Interviewer: The target is a DUF4240 domain-containing protein from Bacteroidota: MDKKEFWQIIEAAKTAAHGDQQRQEAALIRHLAQLEPEQIVGFECRLREYLLEADHFHIMAAQKIIDGYVSDDPYLYFRCWLIGQGETVFTNALQNADSLASVMDEGYQNFEELLYVATKAFEQRTGKTEEDDTFPRNVASTQGLDYDLGSETKGEDWTESQLPKLLPKLWKKFGVA

The starting antibody Fv, with heavy (HC) and light (LC) chains each numbered sequentially, is: VH: QVQLQQSDAELVKPGASVKISCKASGYTLTHVNIHWVKQKPEQGLEWIGYIDLYSGKTKYNEKFKGKATLTADKSSSTAYMQLNSLTSEDSAVYFCKMVLIDYWGQGTTLTVSS VL: DIVMTQSQKFMSTSLGNRVSVTCKASQNVLKALAWFQQKPGQSPKTLIYSASVRDSGVPDRFTGSGSGTDFTLTINNVQSEDLAEYFCQQDLGLSLTFGGGTKLEIK

Here is the predicted structure of the unmutated complex.
Amino acid sequence: MDKKEFWQIIEAAKTAAHGDQQRQEAALIRHLAQLEPEQIVGFECRLREYLLEADHFHIMAAQKIIDGYVSDDPYLYFRCWLIGQGETVFTNALQNADSLASVMDEGYQNFEELLYVATKAFEQRTGKTEEDDTFPRNVASTQGLDYDLGSETKGEDWTESQLPKLLPKLWKKFGVA
Amino acid sequence: QVQLQQSDAELVKPGASVKISCKASGYTLTHVNIHWVKQKPEQGLEWIGYIDLYSGKTKYNEKFKGKATLTADKSSSTAYMQLNSLTSEDSAVYFCKMVLIDYWGQGTTLTVSS
Amino acid sequence: DIVMTQSQKFMSTSLGNRVSVTCKASQNVLKALAWFQQKPGQSPKTLIYSASVRDSGVPDRFTGSGSGTDFTLTINNVQSEDLAEYFCQQDLGLSLTFGGGTKLEIK
């Protein structure tokens, strides 16, 4: 799926949600279910590419400051939330994770359901089950797009003592040694 | 801010054809399916079919094949429905709608009178 | 074709009561189910989509439930403005079918 099209879908659902994640999930599923099956697969593949792109130690550091804690599942769900905020927020955070200080007032952001919207839409569009080889997850796996592989996190690892200098705006707002 | 604006009411004679329009505005999407729905007084809603505004792909309810022809103008974001060989049974309010944002046009009343 | 059946054509209730409108699909439609309200002389208005998700601006006294073949729209604390006809719609595979409608009267 074209990057521009992907972000148009994400941002339309965010607008329709009016800050409610259940509504955002439903809007995504409803939108994707209007597409051809191949386009739904294309959305899943693009989503996984962005999840892998966001797998960076400075993004992990941002969550550590904001939430005080980072582990595999919460970190994946945080990146789902980040994608769900739209292209501008996502791109700014990848260039400088400290940019999240200006858009976040609360910790513990989680949008796990974003992982499932393409599969649910594909079922609705086609009537097929998840065991079918044409399903978005199965196609994405054959292309090597697997977000469960956290061992390839990009960038330089950090220690807790480095966080105030690494991300000073987030530290000022959320930091509590 | 999304709008579906339909053409004005029509009064036509039996045997004629009519073309009803539905203009979509207020959004930027790459895939828009415009569905058409018929409602007669005191009767339920009947799905006629849909058209993808950008690809021109259509799907019809079998009942309306040959009666309805769906077309689109991508440059103006407008869908059209032509109804042929009109009879009194075609007198109804016709809605266009999107499923994506679940939005309905205002309706176009068609009266077929001899 | 997927047939949507609303067995209740008319319902009568009093202000403040709870009413339930039912819709049955002839086959599994997952959660691809919406509910509409239509007042006389007006276009339908979406209440619920994806079986249970309220559309923006819809009062929380409207709730949708169910999946698969059996769906319910529940109206709690019925108000005078709820005098309308209620339709279900399925959209599985982009082939829409509608229930026959349920007219709600308020005494």

Designer: Every structure and binding effect here is computed, not measured.

Interviewer: LC G93 makes a backbone-to-backbone hydrogen bond with target Q124. Tighter or looser binding after G93E?

Designer: Predicted to be much looser. No reliable pose emerges, perhaps because this turn needs glycine's small size or flexibility.

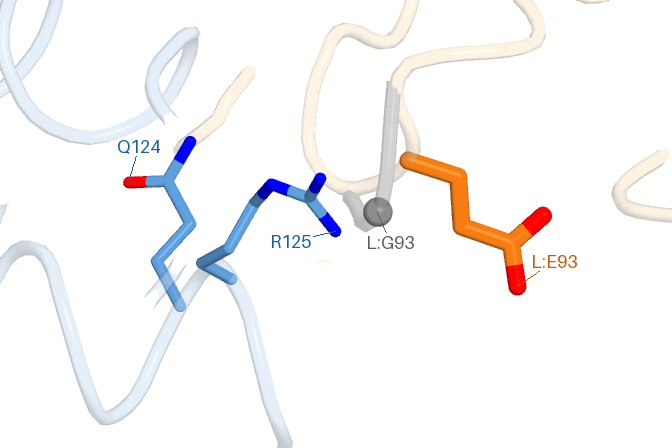
LC G93E near target Q124 and R125, with the old side chain gray, the new one orange and target residues blue. Throughout, dashed lines are the polar contacts of just the one model drawn; some don't hold up in repeat predictions, and the text doesn't count them.

Interviewer: LC D91 hydrogen-bonds to target Q124. Quick sanity check on D91W: gain, loss, or wash?

Designer: A large predicted loss, with no dependable pose. Tryptophan probably crowds a spot suited to a small polar group.

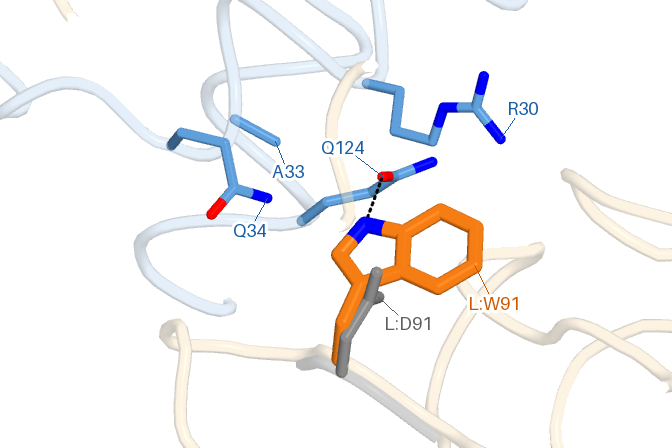
LC D91W with target R30, A33, Q34 and Q124.

Interviewer: LC S56 grazes target H18 and R23, and LC L92 rests against target Q124. Would ordering S56D with L92I give me a better binder?

Designer: No, a far worse one by prediction. The complex cannot be placed confidently, and either mutation could be responsible.

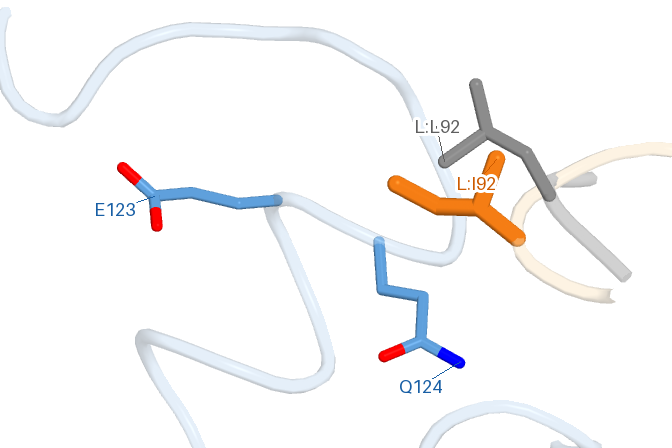
LC L92I, laid onto the earlier design's pose, with target E123 and Q124.

Interviewer: HC L100, in CDR-H3, leans on target H31. So if I introduce L100Q, does binding go down?

Designer: No, predicted binding rises sharply, making this the best design so far. Q100 still touches target H31, reaches Q34 and gains a backbone hydrogen bond to R30. HC T30 and H35 also form bonds to target Q8 and Q34, respectively. An amide probably suits these polar surroundings better than leucine.

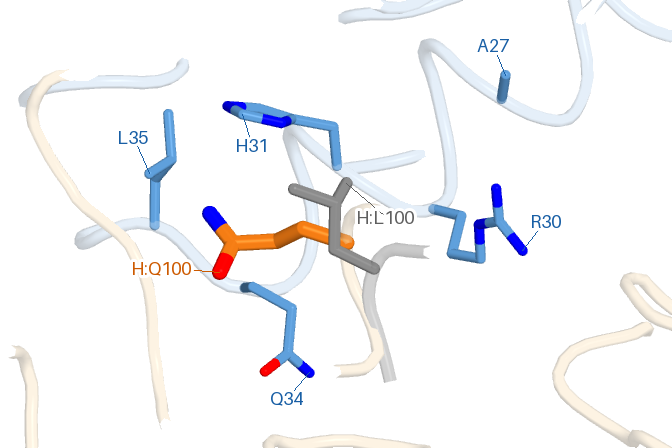
HC L100Q with target A27, R30, H31, Q34 and L35.

Interviewer: HC T28 only brushes target Q8. Does T28L favour binding or disfavour it?

Designer: It strongly disfavours it in the prediction. Leucine is just as remote from Q8, so the contacts don't explain the drop.

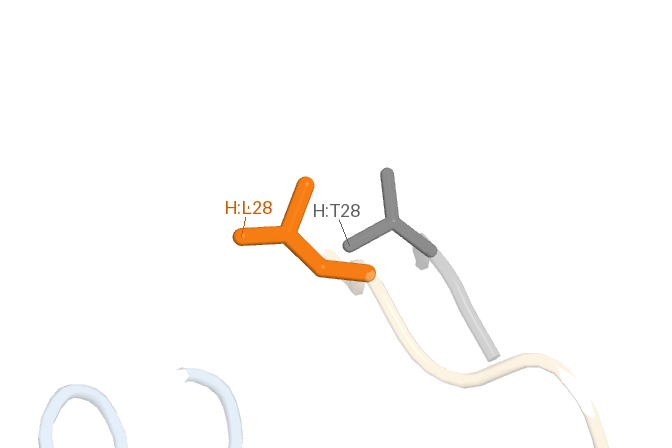
HC T28L, with no target residue near enough to draw.

Interviewer: Take LC L92, lying against target Q124. Tighter or looser after L92R?

Designer: Tighter, as modelled, and it becomes the best design so far. R92 hydrogen-bonds with Q124 through its own backbone and also bonds to that residue's backbone, while HC D102 gains a salt bridge to target R30. Arginine's long, polar side chain may anchor this helix end better.

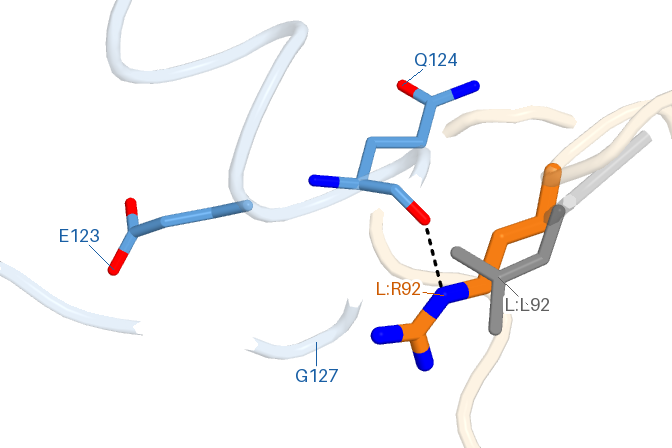
LC L92R with target E123, Q124 and G127.

Interviewer: HC H31 hydrogen-bonds to target Q39, and LC V53 sits against target R23. HC H31S plus LC V53D: gain, loss, or wash?

Designer: A heavy computed loss. Both new residues make only glancing contact, and HC T30 loses its contact with target E5 and a bond to Q8. This pair alone can't tell us which mutation is to blame.

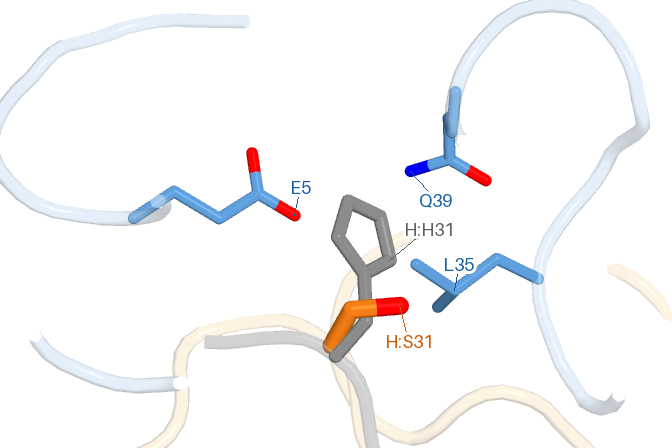
HC H31S with target E5, L35 and Q39.

Interviewer: LC S56 now lies against target H18. Would S56Q give me a better binder than I have now?

Designer: No, the prediction is for an equivalent one, so serine stays. Glutamine keeps that contact and adds a hydrogen bond to target R23, which may be worth little where water can compete.

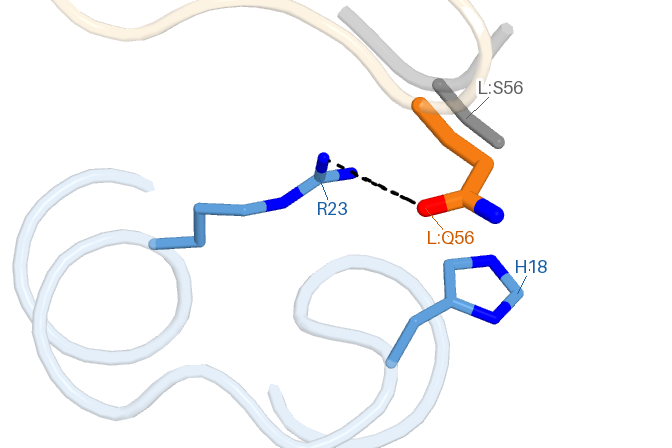
LC S56Q with target H18 and R23.

Interviewer: HC K57 forms a salt bridge with target E36, and LC G93's backbone now bonds to target Q34. If I introduce HC K57Y and LC G93K, does binding go down?

Designer: Yes, it is predicted to drop steeply, leaving no trustworthy pose. Tyrosine cannot keep the charge pair, and replacing G93 went badly before, but the two effects can't be separated.

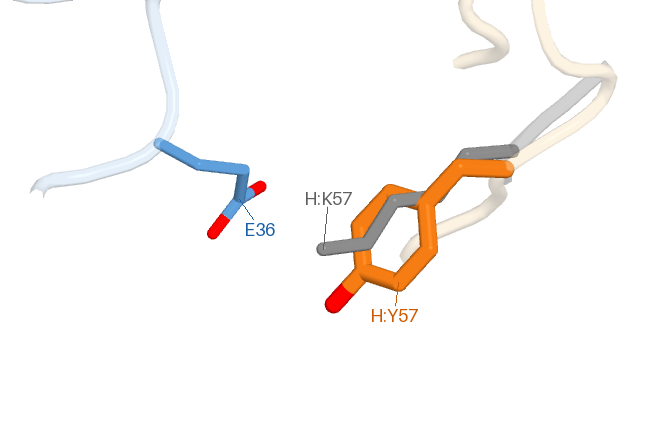
HC K57Y with target E36.

Interviewer: HC H31 bonds to target Q39, and LC R92 bonds twice to target Q124. Does HC H31N with LC R92Y favour binding or disfavour it?

Designer: The pair is expected to disfavour it strongly. N31 bonds to target E5 and Q39, but Y92 merely rests on Q124, and LC G93 loses its bond to target Q34. That casts suspicion on the tyrosine without isolating it.

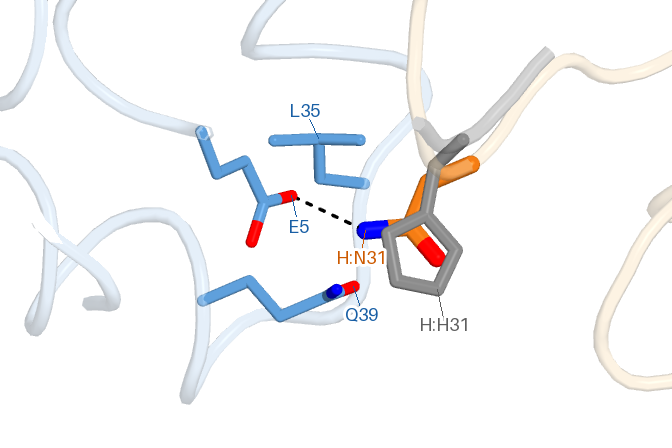
HC H31N with target E5, L35 and Q39.

Interviewer: What about LC V53D alone, where valine touches target R23? Tighter or looser?

Designer: Far looser in the model, so this mutation could account for the earlier loss alongside HC H31S. Aspartate hardly reaches target R23 or A26 and forms no salt bridge. Valine's nonpolar contact with the arginine's stalk seems more useful than an opposite charge.

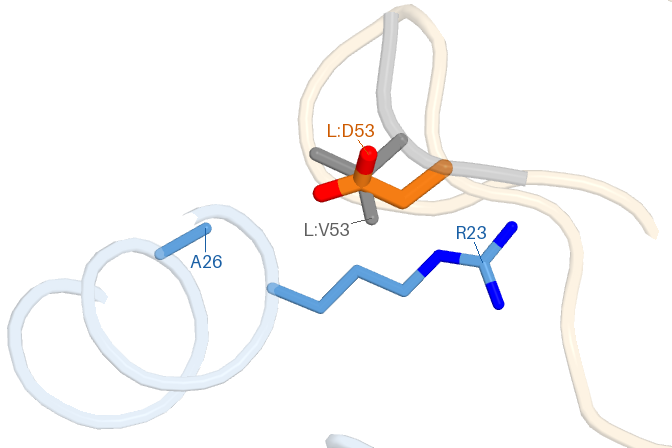
LC V53D with target R23 and A26.

Interviewer: HC T28 now has a backbone hydrogen bond to target Q8. On this background, is T28L a gain, loss, or wash?

Designer: A predicted wash, so threonine stays. Leucine only skims Q8, and HC L29 loses contact with target A12. The same mutation cost a great deal before LC L92R, and the contacts don't say why.

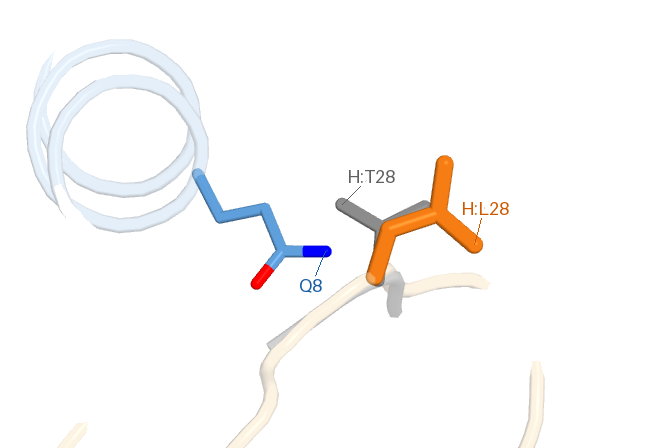
HC T28L with target Q8.

Interviewer: Back to LC R92 and its two bonds with target Q124. Would ordering R92M get me a better binder?

Designer: No, a worse one, by prediction. Methionine touches Q124 without either bond. LC D91 also loses its links to target R30 and Q124, and LC G93 its bond to target Q34. Length alone seems insufficient; arginine's polar tip may help position the whole loop.

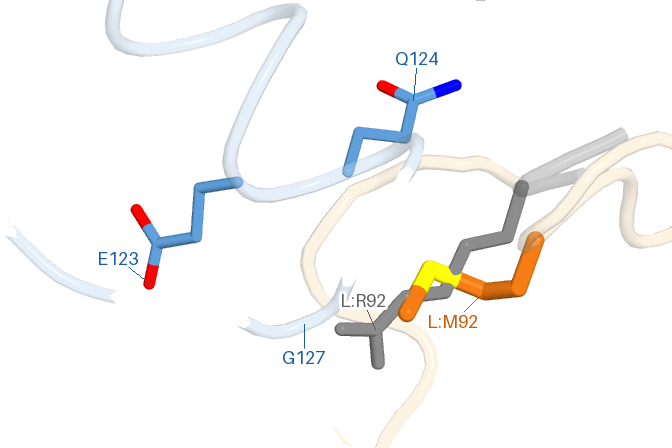
LC R92M with target E123, Q124 and G127.

Interviewer: LC Y49, in the framework, covers target A26 and R30, while LC S56 touches target H18. If I introduce Y49M and S56Q, does binding go down?

Designer: No, computed binding goes up, and both enter the best design so far. M49 packs against R30, and Q56 against H18 and R23. Since S56Q alone was neutral, the gain likely comes from Y49M or the combination. Flexible methionine may fit alongside R30 more easily than a rigid ring.

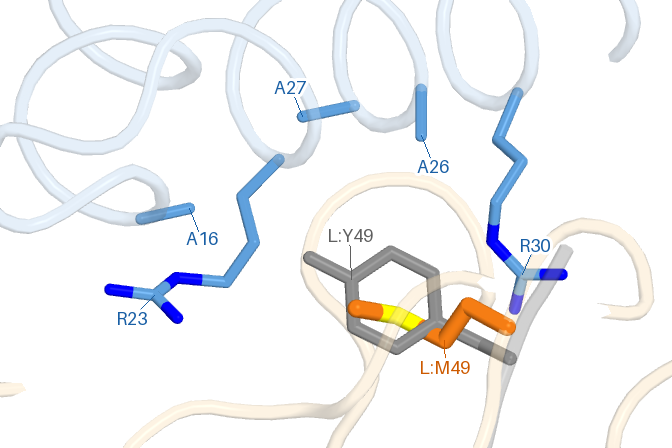
LC Y49M with target A16, R23, A26, A27 and R30.

Interviewer: HC V99 nestles against target Q34. Does V99E favour binding or disfavour it?

Designer: Strongly disfavours it, the prediction says. E99 keeps that contact and adds a backbone bond to target R30, but LC D91 loses its salt bridge to R30. A charged group may be costly in a spot that suits a nonpolar one.

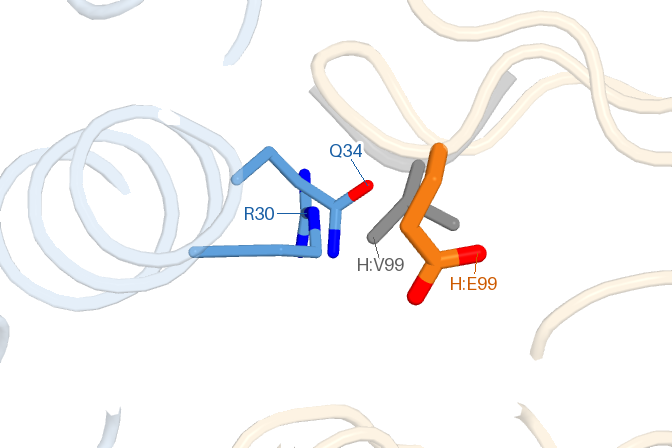
HC V99E with target R30 and Q34.

Interviewer: And HC V99T, at that same contact with target Q34? Tighter or looser?

Designer: Much looser, as computed. Threonine scarcely touches target R30 or Q34, and HC T28, L29 and T30 lose contacts with target Q8. It is nearly valine's shape, so both substitutions suggest that this position needs nonpolar character.

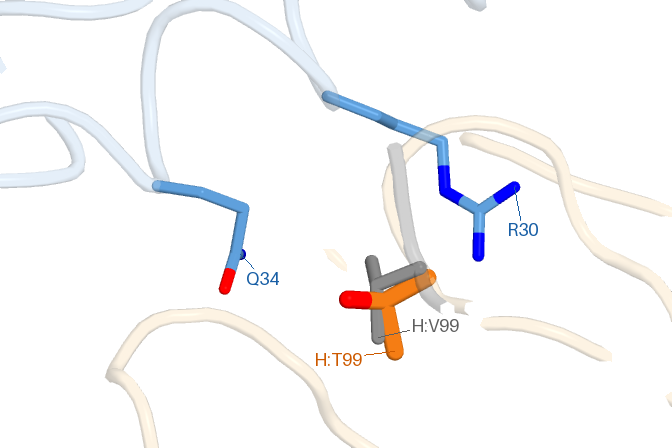
HC V99T with target R30 and Q34.

Interviewer: Which design comes out best overall?

Designer: The one carrying HC L100Q with LC Y49M, S56Q and L92R. It has a confidently modelled interface and is predicted to bind far better than the start: VH: QVQLQQSDAELVKPGASVKISCKASGYTLTHVNIHWVKQKPEQGLEWIGYIDLYSGKTKYNEKFKGKATLTADKSSSTAYMQLNSLTSEDSAVYFCKMVQIDYWGQGTTLTVSS VL: DIVMTQSQKFMSTSLGNRVSVTCKASQNVLKALAWFQQKPGQSPKTLIMSASVRDQGVPDRFTGSGSGTDFTLTINNVQSEDLAEYFCQQDRGLSLTFGGGTKLEIK

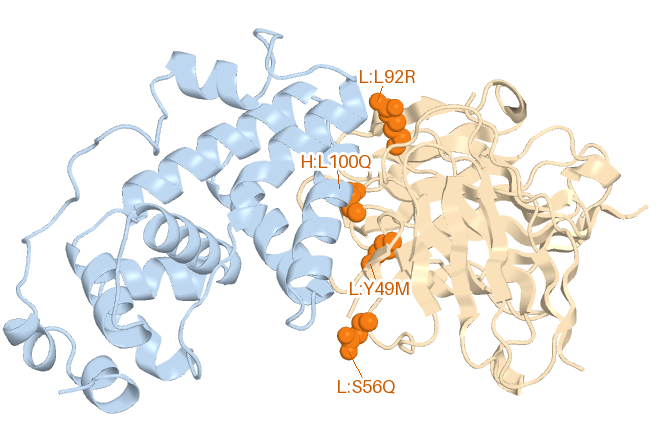
The final complex, with the target pale blue, the binder pale orange and side chains that differ from the start as orange spheres.

Interviewer: So what does this target want from a binder?

Designer: The predictions favour an interface centred on target R30, H31, Q34 and Q124. They prefer neutral, polar glutamine at HC 100, against target H31 and Q34, and arginine at LC 92 to bond with target Q124. Target R30 pairs with aspartates at HC 102 and LC 91, with LC M49 alongside. Keep valine at HC 99 and LC 53, and glycine at LC 93.

Further out, HC residues 28 to 30 meet target Q8, HC H31 bonds to target Q39, and HC K57 pairs with target E36, though none is shown to be essential by itself.

Avoid a bulky ring at LC 91, trading LC R92 for a nonpolar residue, or making either valine polar. An acid placed near a target arginine is not enough: at both LC 53 and HC 99, it sharply lowers predicted binding.